Designing an antibody Fv against a bacteriocin immunity protein

Our target is a bacteriocin immunity protein from Lacticaseibacillus: MPKDTDYYQHISQLVSTALNDPDIAADQHLVALLRKVDAAAADNQKFYDDRRKFQPTVSLYALEHHNKVPAELLDLLKYVDTPNSWSGF

Here is the starting Fv, with VH and VL each numbered sequentially: VH: EVQLVESGGGLVKPGGSLRLSCAASGFTFDEHMMHWVRQAPGKGLEWVSSIIADGSRTYYADSVKGRFTISRDNSGNSLFLQMNSLRVEDTAVYYCARLVLFVIGRGVSNALLNWGQGTLVTVSS VL: QSVLTQTPSASGTPGQRVTISCSGSRSNIGRDDVYWFQQFPGAAPQLLIYRNNIRRSGVPARFSGSKSDTSASLAISGLRSEDEAHYYCAARGGPHIPPVFGGGTKVTVL

The predicted pose of the binder on its target:
Amino acid sequence: MPKDTDYYQHISQLVSTALNDPDIAADQHLVALLRKVDAAAADNQKFYDDRRKFQPTVSLYALEHHNKVPAELLDLLKYVDTPNSWSGF
Amino acid sequence: EVQLVESGGGLVKPGGSLRLSCAASGFTFDEHMMHWVRQAPGKGLEWVSSIIADGSRTYYADSVKGRFTISRDNSGNSLFLQMNSLRVEDTAVYYCARLVLFVIGRGVSNALLNWGQGTLVTVSS
Amino acid sequence: QSVLTQTPSASGTPGQRVTISCSGSRSNIGRDDVYWFQQFPGAAPQLLIYRNNIRRSGVPARFSGSKSDTSASLAISGLRSEDEAHYYCAARGGPHIPPVFGGGTKVTVL
């Protein structure tokens, strides 16, 4: 199988696993972003988060859930491109 | 270098109004929840208000609800606090603070990493 | 009246260990992260510890945080004169509301 196909299948699997989490599924802003990531992966492309919505949506989710974030969602942070460099601490 | 610079403090009579500003630089402003935290002279820290990254949700301490309005201009990298119907007990240094999500292995933590130097608001007859 | 309770002061001589306590409840410390802030006179607070026991980058190893059920502690081993400051604990008090702060502890180096 082509390596690009495996890469994007992995991203789609992370999205699918995250969307099975009931707390994630209840967050309509997060679900909308996850579906965009999955749609880009279906086209063999990284999601380009041009409006810089992904990180703050995950941050707010973490805040609302006592900093408990499923590992699949955290892993997805590294597969999203933004206009600026990702900067954590 | 991350910088947060507050301005707009001063002396005002009870019932008056002030607008505080916080100019942000050195980070992607529109990716972070922002907070106002105040400290009365000789007293501890008290959370005042918060606004999420896109500005669509705001939160207020009960002591300021209905009187204070937090807002942000993401294109201008600025945070604001409109303070109306000011009271003597609103006298404090007002800090703006940046919430940062730390990713640590398989865990996360949201913490107030960056603080400005504060602007003094004095409410006195 | 602080939701989190700290003793108002603590003191030690250089080289001693000083411990600062922070008491909360199951609704804050018992289910959410504890943070510690250091504040020097005339300056803004600075993040010292996050996620209960993780030092901010650049914070000396003599600072350590711990948490047990509904209480937290900050310890300063090898106390130095530059550690003289106010120390505040913080935690969240609800599902998505911002931090609640302790009343602060003034550490004096004798």

All structures and binding effects are computed estimates that await experimental confirmation.

We begin with VH T28R, L99D and L101I. The threonine touches target R52 and hydrogen-bonds to N84, while the leucines rest on target L63 and S59. Predicted binding worsens sharply, and no reliable pose emerges. Burying a charge against target L63 could be costly, but three swaps share the blame.

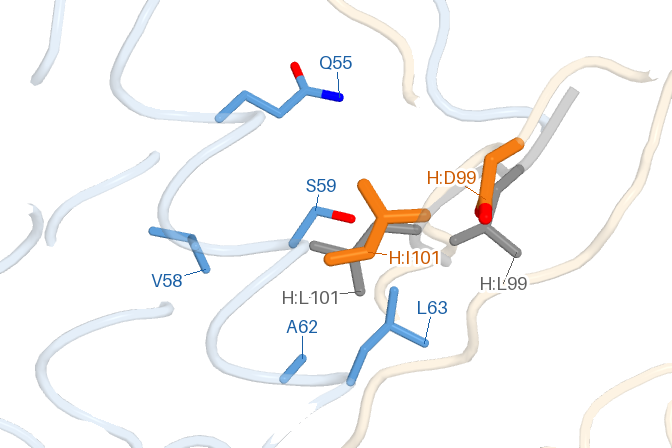
VH L101I and L99D near target S59 and L63, with old side chains gray, new ones orange and target residues blue. Only one of the repeated predictions is pictured each time, with dashes for its possible hydrogen bonds; a bond that most other predictions lack is treated as absent in the text.

Trial two is VH R106L, at a CDR-H3 arginine that grazes target A71 and L74. We would expect this variant to bind far more weakly than the incumbent, still our starting design. It cannot be placed with confidence, and such faint contacts do not explain the loss.

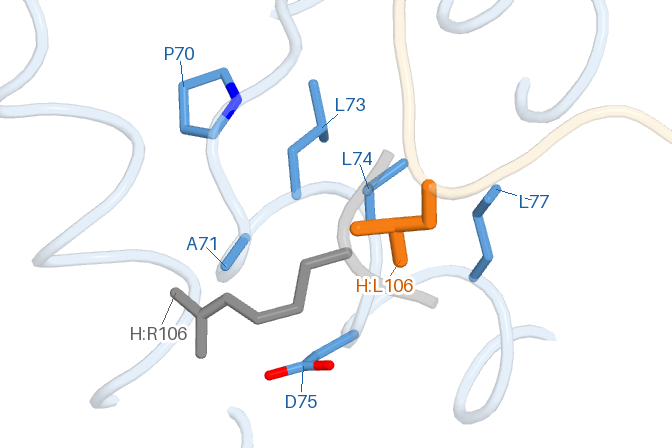
VH R106L, laid onto the earlier pose, near target A71 and L74.

Next is VH S109E, where the serine brushes target N67. In predicted binding, this is a large step backward. The pose is uncertain, but perhaps this spot tolerates charge poorly.

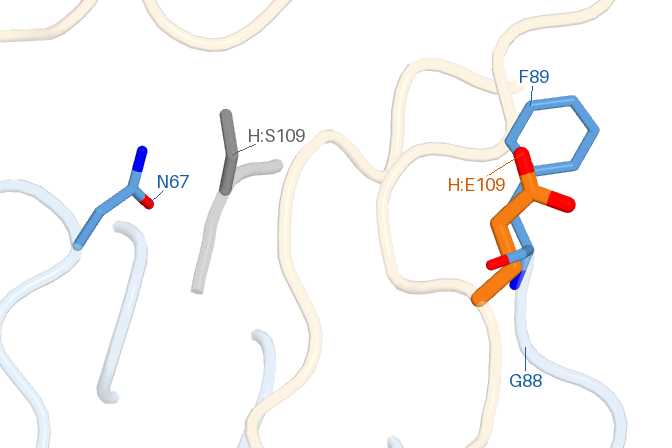
VH S109E, laid onto the earlier pose, near target N67.

Trial four combines VH L101W with VL R31F and R92L, replacing residues that touch target S59, H66 and L63 respectively. Modelled binding goes down steeply, with no dependable structure. The added rings may crowd the interface, though no swap is isolated.

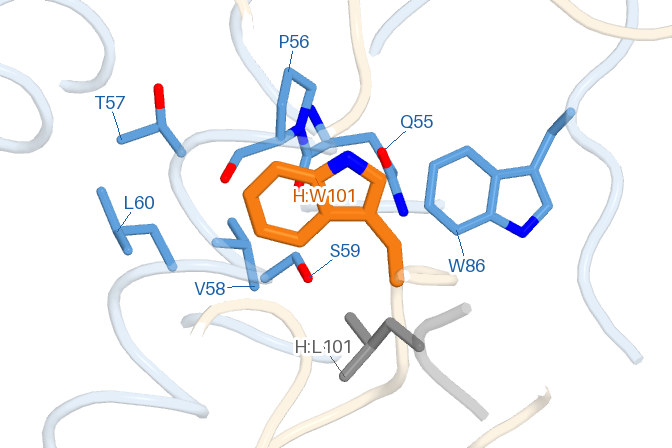
VH L101W, laid onto the earlier pose, near target V58, S59 and W86.

Now take VH I52L and G107T with VL D32E. The isoleucine lies against target L60, the glycine skims target L74, and the aspartate hydrogen-bonds to target H66. Should the binder carry these swaps, its predicted affinity falls. Without a trustworthy pose, the cause stays open.

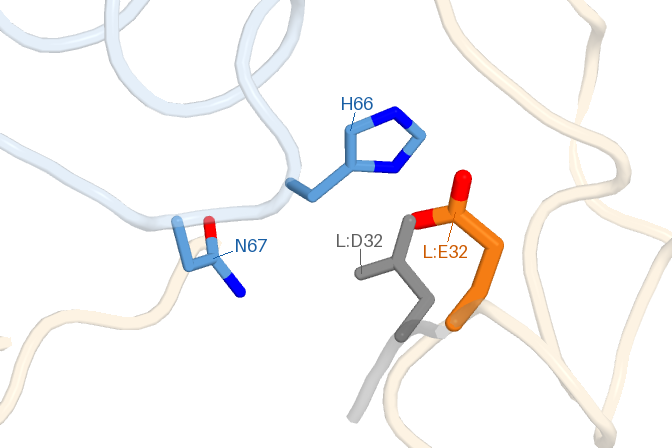
VL D32E beside target H66 and N67.

Trial six is VH E31I, in CDR-H1, where the glutamate leans on target R52 and P56. Benchmarked against the incumbent, the variant ranks higher for predicted binding and takes its place. Isoleucine keeps both contacts and adds target Q55. The glutamate makes no salt bridge here, so a branched hydrocarbon probably does the packing job better.

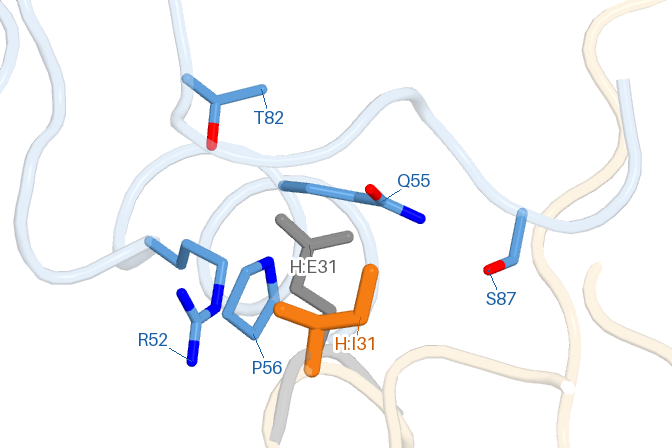
VH E31I beside target R52, Q55 and P56.

Trial seven brings VH V103A and N110Y with VL I97R. The valine grazes target L77, the asparagine hydrogen-bonds to target S59 and N67, and both asparagine and isoleucine touch target L63. Computed binding worsens greatly, and no clear pose results. Tyrosine plausibly cannot reproduce the compact asparagine's bonds, though the other swaps may also hurt.

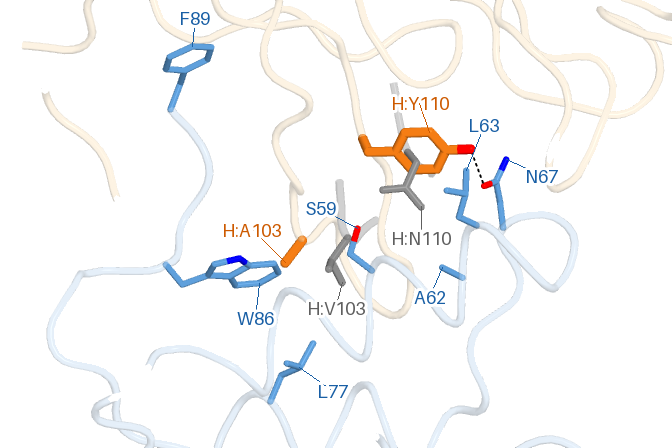
VH N110Y and V103A near target S59, N67 and L77.

Consider VH D30E and L113E with VL R92Q. The aspartate forms a salt bridge with target R52, the leucine has no lasting target contact, and the arginine rests on target L63. We would expect this variant to bind more tightly, and it becomes the incumbent. VH E30 keeps the bridge and adds packing against target R52, while VH E113 makes no steady contact. VL Q92 holds target L63, now joined by VH M33, though a bridge from VH D54 to target K53 disappears. The longer reach of VH E30 may help, but we cannot divide the credit.

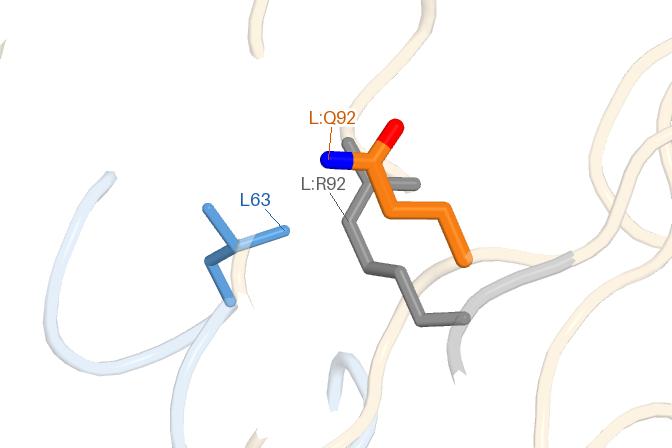
VL R92Q beside target L63.

Trial nine is VH E30N and S109K with VL G94T. The glutamate pairs with target R52, the serine brushes target N67, and the glycine skims target L63, E64 and H66. In predicted binding, this is a major setback, with no reliable pose. Removing the charge that partners the arginine is one possible cause.

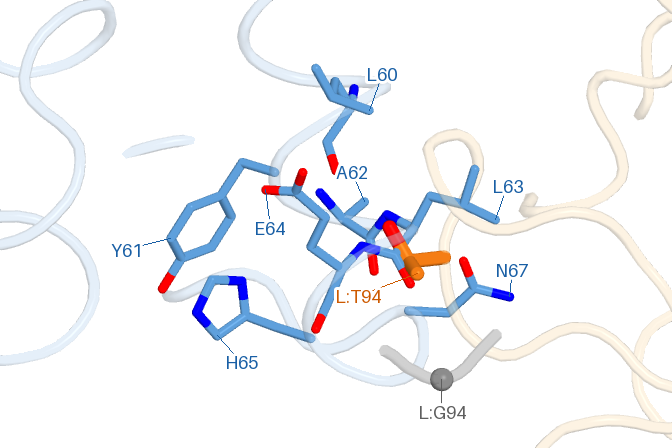
VL G94T, laid onto the earlier pose, near target L63 and E64.

Trial ten joins VH S109D and N110A to VL G93F. The serine sits near target N67, the asparagine bonds to target S59 and N67, and the glycine grazes target L63 and H66. Modelled binding goes far down. All three new residues make only glancing contact, and VH M33 and VL Q92 leave target L63. Fresh packing elsewhere apparently cannot repay those losses and the missing hydrogen bonds.

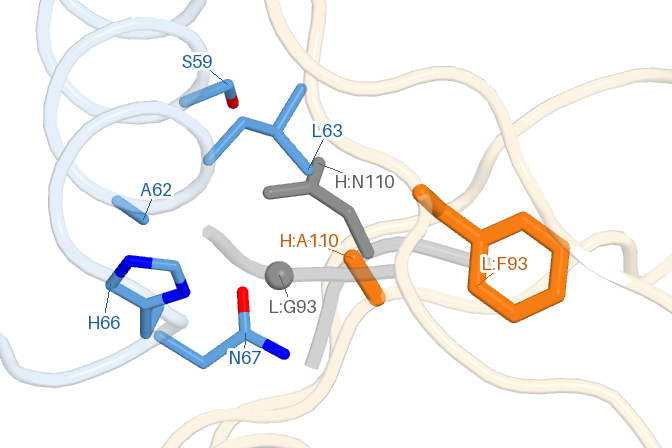
VH N110A and VL G93F near target S59, L63 and N67.

Next come VH E30Q with VL D33Y and I97E, at the salt bridge to target R52, a hydrogen bond to target N67 and a contact with target L63. Should the binder carry them, its predicted affinity falls steeply. Glutamine and tyrosine offer only packing, the new glutamate leaves target L63, and VL Y35 also loses its bond to target N67. Mere contact seems a poor substitute for polar pairing.

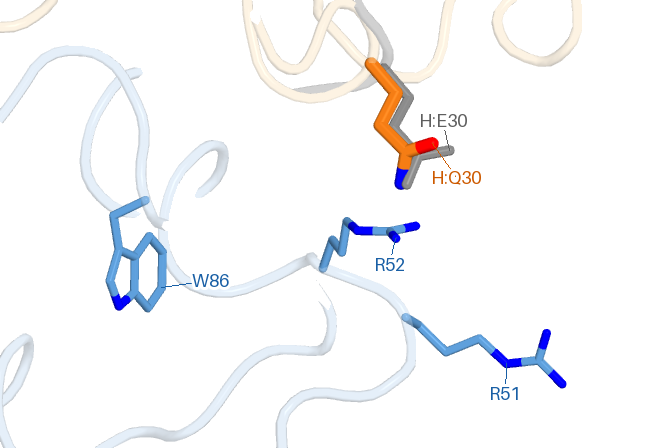
VH E30Q beside target R51 and R52.

Trial twelve is VH V108T with VL R31H and G93I. The valine nestles against target N67, V69 and L74, the arginine hydrogen-bonds to target H66, and the glycine lies near target L63. Against the incumbent, the variant ranks far lower for computed binding. Threonine gains a bond to the backbone of target N67, but histidine only brushes target H66 and isoleucine finds no steady partner. Looser VL contacts may contribute.

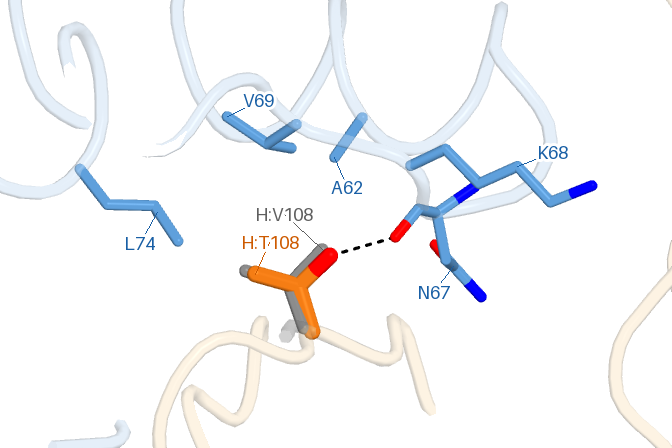
VH V108T near target N67, V69 and L74.

Trial thirteen combines VH N110G with VL Q92Y and G94N. All three original residues touch target L63, the glycine only lightly. Predicted binding worsens markedly, leaving no credible pose. Losing the asparagine side chain and its hydrogen bonds is a likely contributor.

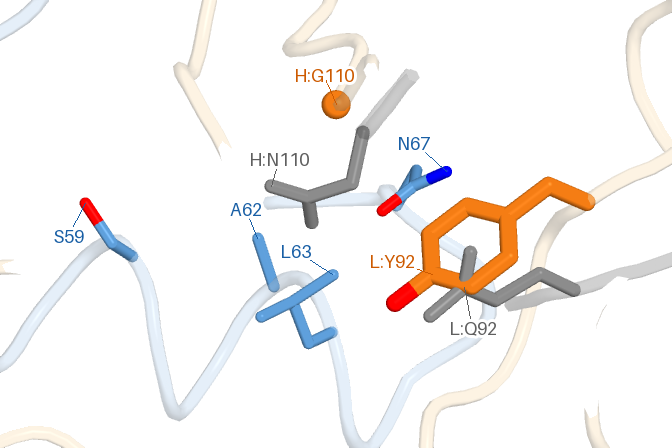
VH N110G and VL Q92Y near target S59, L63 and N67.

Now take VH E30W and V108L with VL I97W, replacing partners of target R52, the V69 and L74 patch, and L63. We would expect weaker binding than the incumbent's. VL W97 spreads across target L60, L63 and E64, but the salt bridge goes, VH L108 loses target N67, and VH A53 loses target P56. Broader packing apparently fails to compensate.

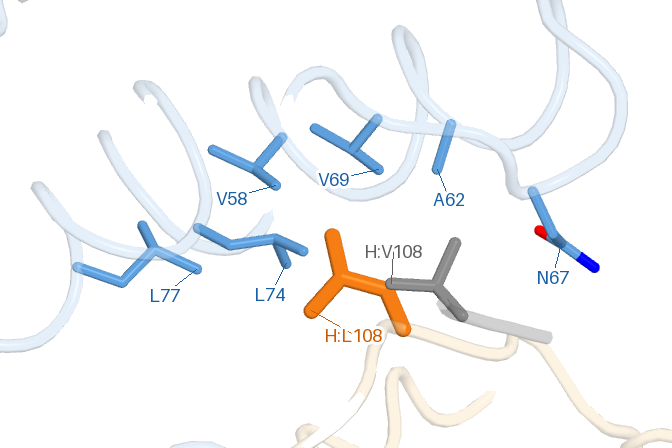
VH V108L near target N67, V69 and L74.

Trial fifteen is VL R31I alone, in CDR-L1, where arginine both lies against target H66 and hydrogen-bonds to it. In predicted binding, this is roughly neither gain nor loss, so the incumbent stays. Isoleucine retains only the packing, suggesting that the hydrogen bond adds little.

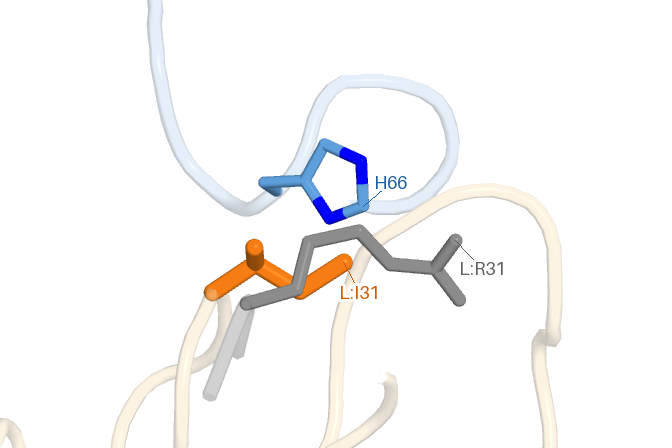
VL R31I beside target H66.

Trial sixteen puts VH N110L with VL R31I and G93E. The asparagine bonds to target S59 and N67, the arginine to target H66, and the glycine skims target L63. Modelled binding goes down. Leucine packs against target S59, A62 and L63 but keeps only the backbone hydrogen bond to N67, and glutamate makes no lasting contact. Since VL R31I is neutral alone, suspicion falls on the other two.

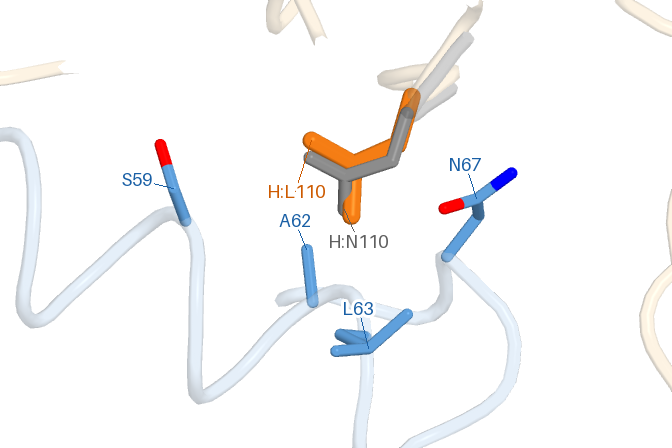
VH N110L near target S59, A62, L63 and N67.

Next is VH G105D with VL R31I and P95K. The glycine has no steady target contact, the arginine engages target H66, and the proline grazes target L63, E64 and H66. Should the binder carry these, its predicted affinity rises, giving a new incumbent. Isoleucine rests on target H66, lysine brushes it, and aspartate has no steady partner. Elsewhere, VH T28 and I31 gain contact with target N84, while VH V108 loses target L74. The gain presumably involves VH G105D or VL P95K, though their own contacts do not explain it.

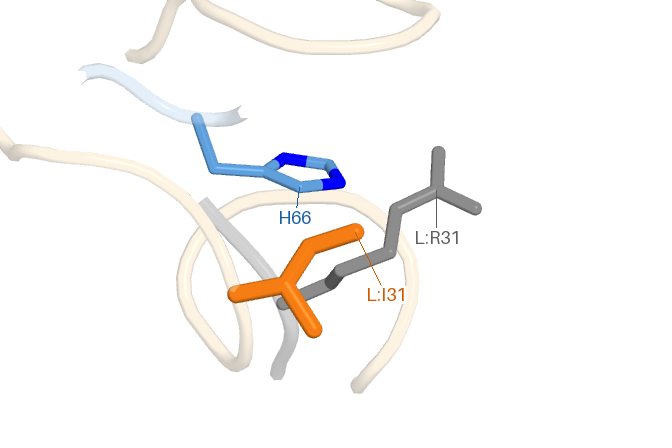
VL R31I next to target H66.

Trial eighteen is VH V103W, V108H and N110F. The first valine sits among target L77, W86 and F89, the second against target N67 and V69, and the asparagine bonds to target S59 and N67. Against the incumbent, this variant ranks far lower for predicted binding. No convincing pose appears, possibly because three rings overfill snug sites.

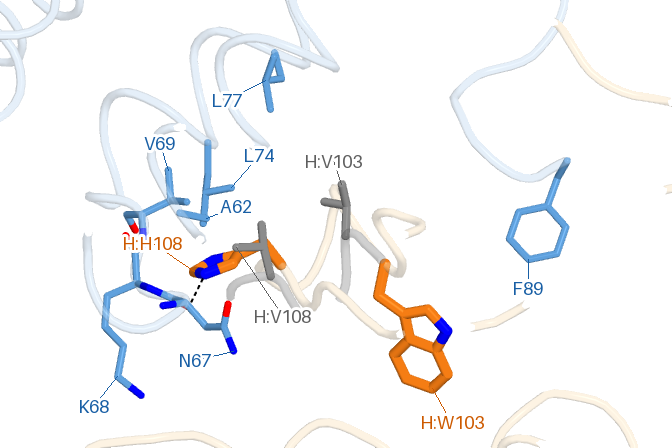
VH V103W and V108H near target V69, L77 and F89.

The best design is therefore trial seventeen's, predicted to bind far better than the start. It carries VH D30E, E31I, G105D and L113E, with VL R31I, R92Q and P95K: VH: EVQLVESGGGLVKPGGSLRLSCAASGFTFEIHMMHWVRQAPGKGLEWVSSIIADGSRTYYADSVKGRFTISRDNSGNSLFLQMNSLRVEDTAVYYCARLVLFVIDRGVSNALENWGQGTLVTVSS VL: QSVLTQTPSASGTPGQRVTISCSGSRSNIGIDDVYWFQQFPGAAPQLLIYRNNIRRSGVPARFSGSKSDTSASLAISGLRSEDEAHYYCAAQGGKHIPPVFGGGTKVTVL

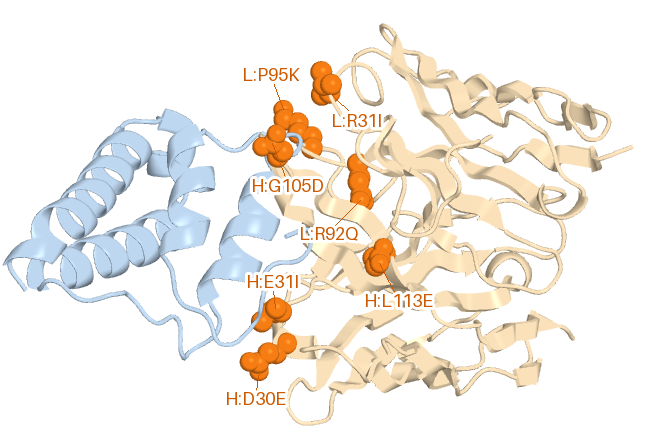
The final complex, with the target pale blue, the binder pale orange and side chains changed from the start as orange spheres.

So what does this target want? The predictions favor precise polar partners: VH N110 for target S59 and N67, VL D33 and Y35 for target N67, and an acid at VH 30 for target R52. Around these they favor moderately sized hydrophobic side chains: VH I31 on target P56, the only gain isolated by a single swap, VH V103 among target L77, W86 and F89, VH V108 on target V69, and VH L99 and VL I97 on target L63. At VL 31, packing against target H66 seems enough.

They disfavor leucine at VH 106 and glutamate at VH 109. On the weaker evidence of combined swaps, they also argue against replacing VH N110, neutralizing VH E30, enlarging VL G93 or G94, and pushing aromatic rings into the CDR-H3 contacts.